Q: The target is an MliC family protein from Neisseria sp. 3986.

Target sequence: MKRNLCLTAAAVLVLAACGADQPQTRRLDLGQAAQGYPAETFRCENGATVRVSPAGEDHVRLSLGNAHTRLAAQRAASGNLYTAQQGLFGKPTEWHVKGGEAAFEYTSAAGAAVVTVCRSAD

Starting minibinder: SLEAVQVEAMREALRYVMGGDDPVDAEDFLRFFRERFSDRFAEAGASEEQFERFAESLIRSFRGLIPGFERRLAAQ

A: All structures and binding effects here are computed estimates that experiments would have to confirm.

Q: Does the M18Y variant bind more tightly than the starting design?

A: No, predicted binding is weaker. In the binder's first helix, M18 packs against target K98, whereas the tyrosine variant has no reliable pose. A rigid ring may fit less easily than flexible methionine.

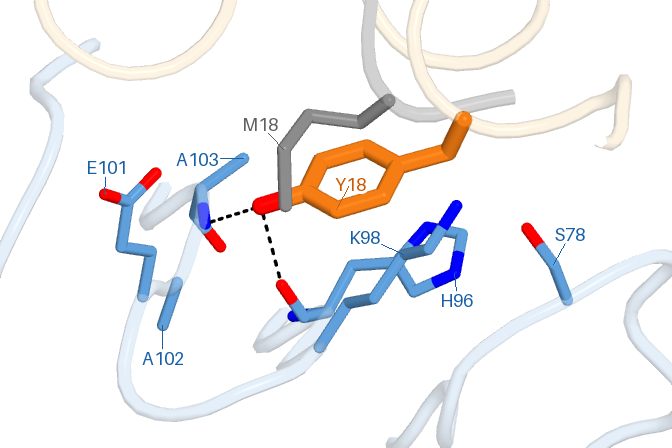
M18Y near target H96, K98 and A103, with the old side chain gray, the new one orange and target residues blue. Here and below, any dashes link polar atoms that lie close in one sampled model; some don't hold up in repeat predictions, and the text doesn't count them.

Q: Suppose L14R were introduced. What would happen to binding?

A: It would probably weaken. L14, on the same helix, rests on target A103 and V117, and with arginine the placement becomes uncertain. That nonpolar patch likely offers little to compensate for burying a charge.

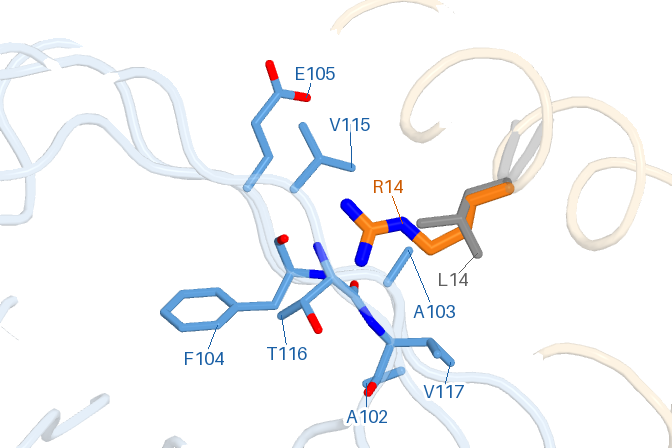
L14R, overlaid on the earlier pose, near target A103, V115 and V117.

Q: Would leaving E49L off the panel mean missing a better binder?

A: No, predicted binding declines. E49, in the binder's third helix, has no persistent contact with the target, yet the leucine variant lacks a dependable pose. The contacts do not explain this.

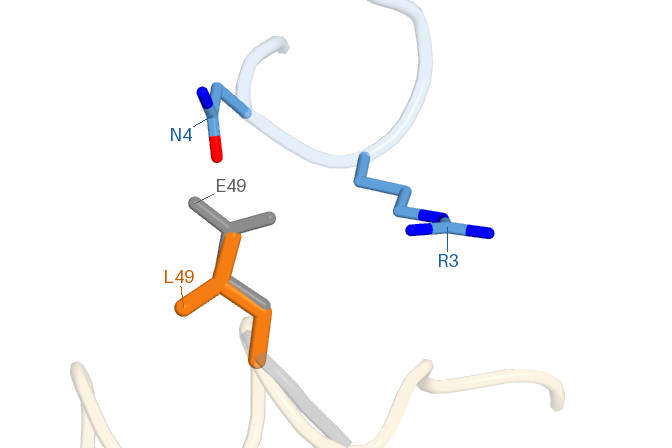
E49L, overlaid on the earlier pose, with target R3 and N4.

Q: Does P67G make this a better binder?

A: Yes, by prediction, and it becomes the running best. Neither residue at this loop position holds a contact with the target, but the pose shifts. Binder R63 now packs on target R119, G64 gains a backbone hydrogen bond with target E101, and L65 moves its packing from target E101 to K98. Replacing rigid proline may let the loop settle more favorably.

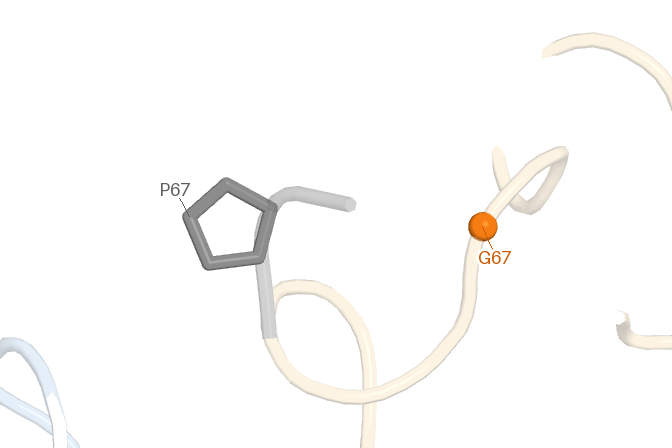
P67G, with the old binder overlaid on the new pose and no target residue near enough to draw.

Q: True or false: relative to the running best, M10A would favor binding.

A: False; it is predicted to disfavor binding. M10, in the first helix, covers target V115 and T116, while alanine reaches only V115. Elsewhere, binder M18 gains packing on target A103 and R63 a salt bridge with target E45, but hydrogen bonds from binder D21 to target S78 and binder L65 to target E101 disappear. The longer side chain seems to seat the helix better.

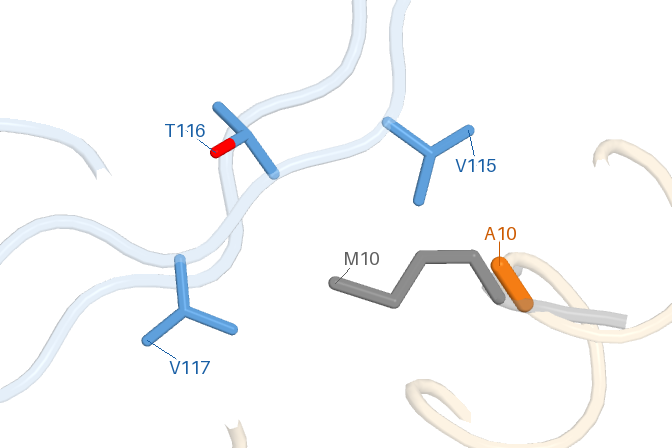
M10A beside target V115, T116 and V117.

Q: Were the binder to carry L65A, how would it fare?

A: Likely far worse than the running best. Loop residue L65 packs on target K98 and makes a backbone hydrogen bond with E101; alanine leaves no convincing pose. Leucine's bulk may hold the loop in position.

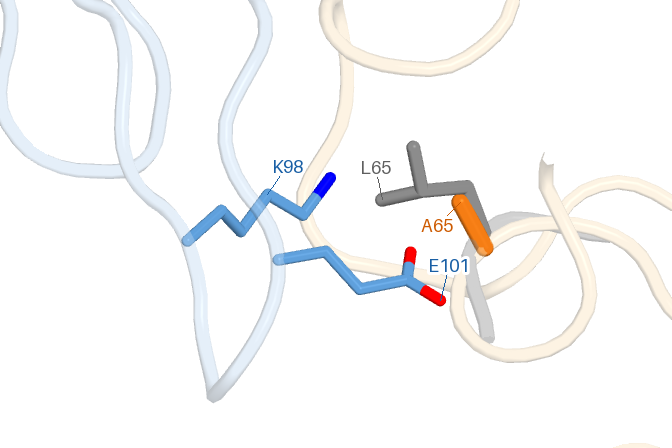
L65A beside target K98 and E101.

Q: Does the D21P variant bind more tightly than the running best?

A: No, computed binding is weaker. D21, in the loop after the first helix, hydrogen-bonds to target S78, while proline only grazes K98. Binder G20 also loses its backbone bond with S78, and L65 its bond with target E101. Binder M18 gains a backbone bond with S78 and packing on target A102 and A103, which apparently cannot replace the polar aspartate's contribution.

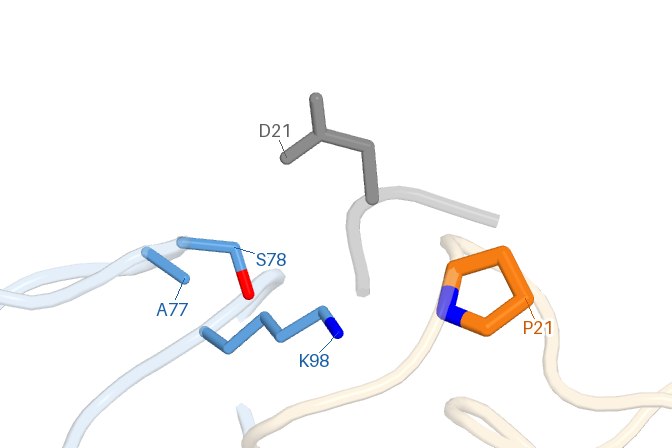
D21P near target A77, S78 and K98.

Q: What would happen to binding if R11L were introduced?

A: It would probably weaken sharply. R11, in the first helix, packs on target E105 and V115 and forms a salt bridge with E105. Leucine cannot pair with that acid, which may be why no clear pose emerges.

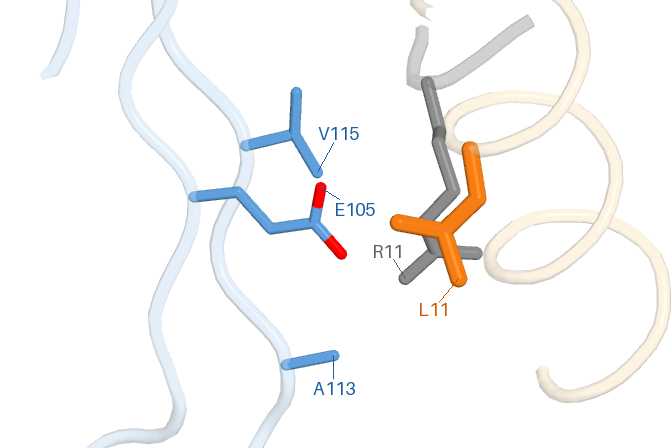
R11L near target E105, A113 and V115.

Q: Would skipping R11K mean passing over a better binder?

A: No, predicted binding drops. Lysine keeps the charge and the packing on target E105 and V115, but the salt bridge goes, as does binder L65's backbone bond with target E101. Charge alone seems insufficient; arginine's reach and broad hydrogen-bonding tip probably matter.

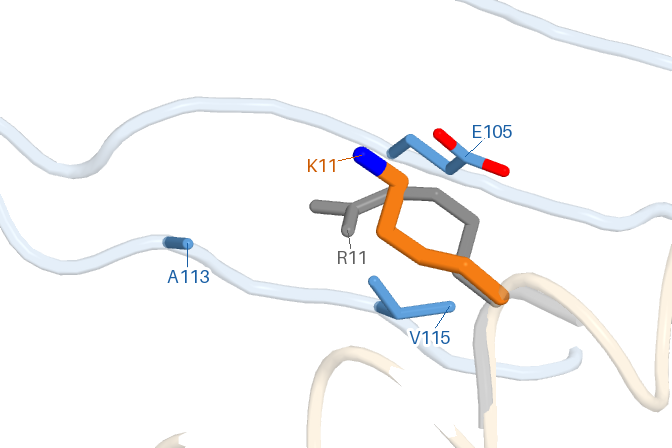
R11K near target E105, A113 and V115.

Q: Is the binder any better with L14I?

A: No, it is predicted to be worse. Isoleucine packs on target A103 as leucine does, but binder R15 loses its salt bridges with target E94 and E105, and D21 its bond to target S78. New contacts appear, a backbone bond between binder M18 and S78 and packing of L65 on target E101. Branching nearer the backbone may nudge the helix, so shape appears to count alongside hydrophobicity.

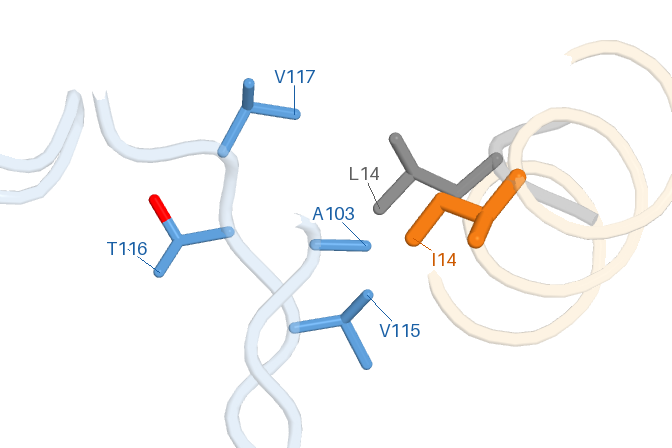
L14I near target A103, V115 and V117.

Q: True or false: R11H would favor binding over the running best.

A: False; it is expected to disfavor binding strongly. Arginine's salt bridge with target E105 and packing on V115 give way to an uncertain pose. Histidine is shorter and mostly neutral, so it plausibly shares leucine's difficulty here.

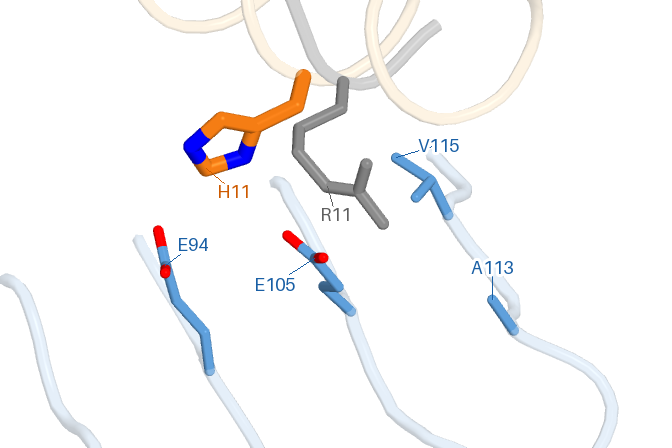
R11H near target E94, E105 and V115.

Q: How would a binder carrying G19L fare?

A: Likely much worse than the running best. G19 ends the first helix and only brushes target A77 and S78; with leucine, no pose is dependable. Glycine may permit a turn or close approach that a bulky residue hinders, though such faint contacts cannot settle it.

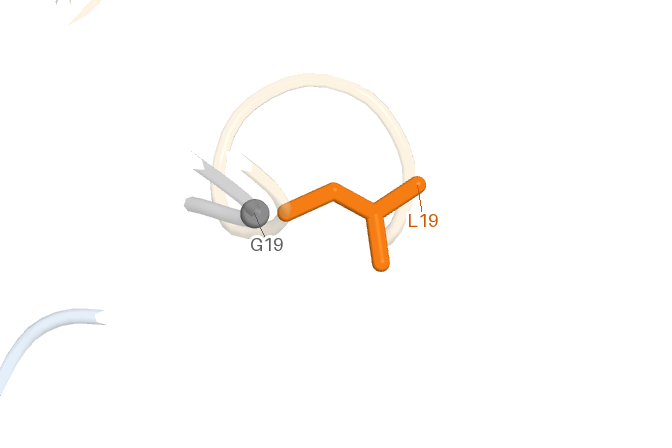
G19L, with no target residue near enough to draw.

Q: Is binding tighter with G64T?

A: No, it is modelled as weaker. Loop residue G64 makes a backbone hydrogen bond with target E101, and threonine both hydrogen-bonds to E101 and packs on it. The contacts do not account for the decline; perhaps the loop prefers glycine's backbone freedom.

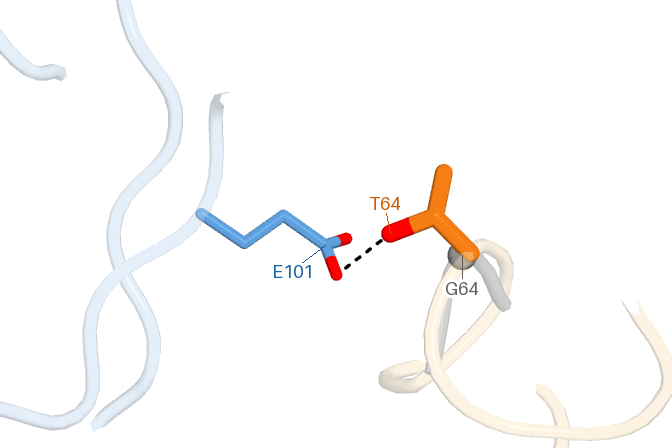
G64T beside target E101, with the old binder overlaid on the new pose.

Q: Suppose the substitution were G64Y. What then?

A: Binding would probably weaken greatly. In place of glycine's backbone bond with target E101, there is no well-defined pose. A large ring may aggravate whatever strain threonine causes.

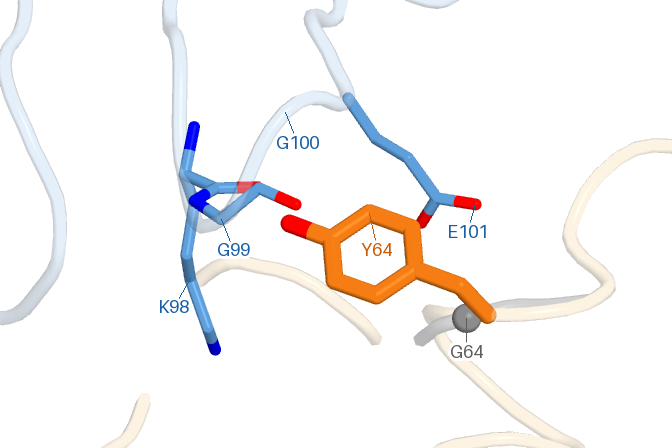
G64Y, overlaid on the earlier pose, near target K98, G100 and E101.

Q: Would a panel without S61G miss a better binder?

A: No, predicted binding falls steeply. S61, in the third helix, has a backbone hydrogen bond with target R119, and the glycine variant cannot be placed reliably. Glycine retains the backbone atoms but may loosen the helix that positions them.

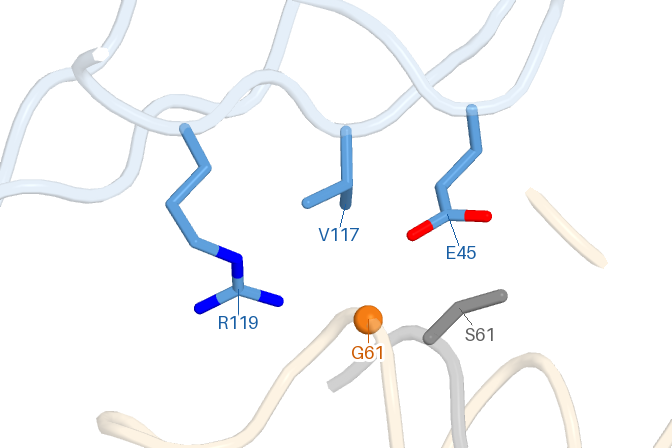
S61G near target E45, V117 and R119.

Q: Does S61Q make for a better binder?

A: Yes, a far better one by prediction, and it is the new running best. Glutamine keeps the backbone bond with target R119 and adds packing on E45, although binder L65 stops packing on target K98. Its longer reach and greater liking for helices may both help, consistent with glycine's poor result.

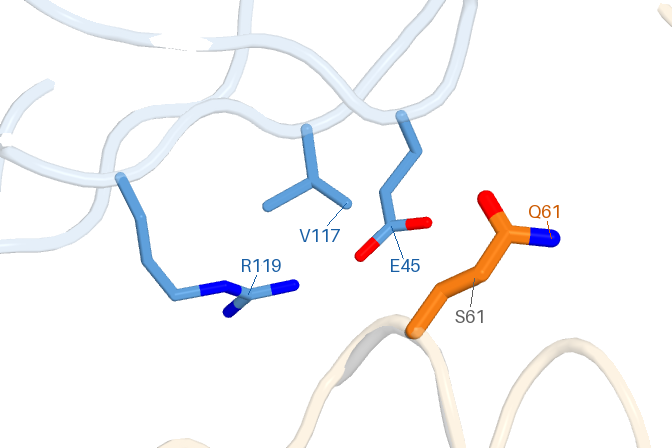
S61Q near target E45, V117 and R119.

Q: True or false: with Q61 in place, G64Y would favor binding.

A: False; it is still predicted to disfavor binding, though by less than before. Tyrosine packs on target E101 and R119, and binder M18 gains packing on target A103. However, the backbone bond between position 64 and E101 goes, as do the bonds from binder Q61 to target R119 and D21 to target S78. The added bulk appears to cost well-placed hydrogen bonds.

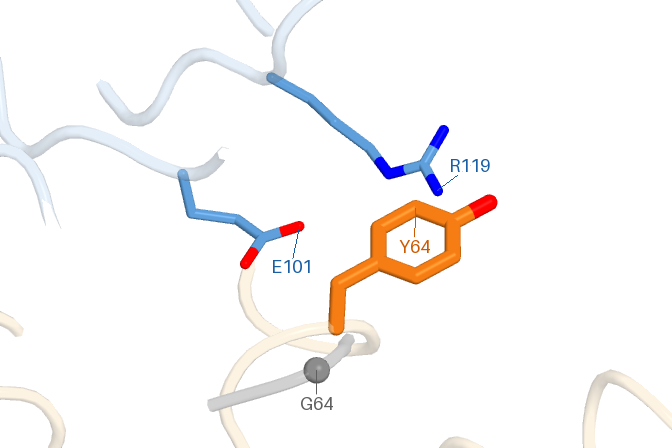
G64Y beside target E101 and R119.

Q: Were the binder to carry F62R, how would it compare?

A: Likely far worse than the running best. F62, in the third helix, packs on target V117, and arginine leaves the pose unresolved. Putting a positive charge on a nonpolar spot near target R119 is a plausible cause.

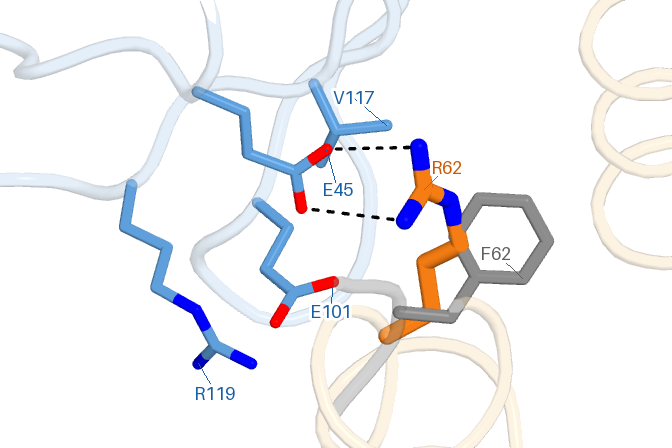
F62R near target E45, E101, V117 and R119.

Q: Which design is best overall?

A: The one carrying S61Q/P67G, which has a confidently modelled interface and is predicted to bind far better than the starting design.

Final sequence: SLEAVQVEAMREALRYVMGGDDPVDAEDFLRFFRERFSDRFAEAGASEEQFERFAESLIRQFRGLIGGFERRLAAQ

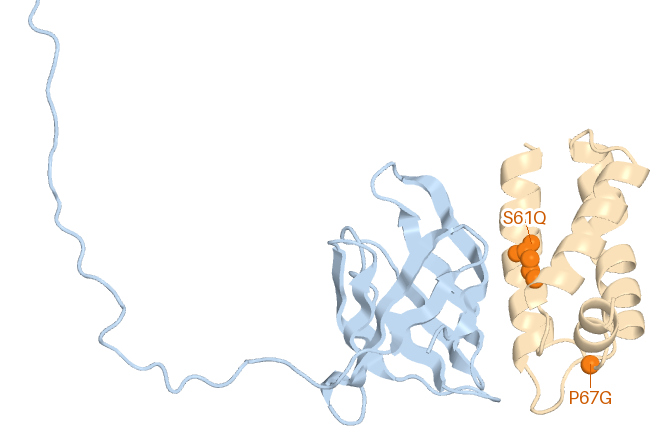
The final complex, with the target pale blue, the binder pale orange and the side chains that differ from the start as orange spheres.

Q: What does this target want from a binder?

A: The predictions favor nonpolar side chains against its strands: binder M10 on target V115, L14 on A103 and V117, F62 on V117, and flexible M18 along H96, V97 and K98. Beside these, they favor arginine at binder position 11 to pair with target E105.

Polar contacts secure the edges. Binder G20 makes backbone bonds with target S78 and K98, and D21 hydrogen-bonds to S78. Binder Q61 and R63 engage target E45 and R119, while G64 and L65 make backbone bonds with target E101. In the binder, glutamine is preferred at 61, leucine at 65, and glycine at 19, 64 and 67.

The predictions argue against charge at binder positions 14 and 62, alanine at 10 and 65, bulk at 19 and 64, proline at 21 and glycine at 61. Even similar replacements such as R11K and L14I lose ground, and extra contacts alone do not ensure better predicted binding.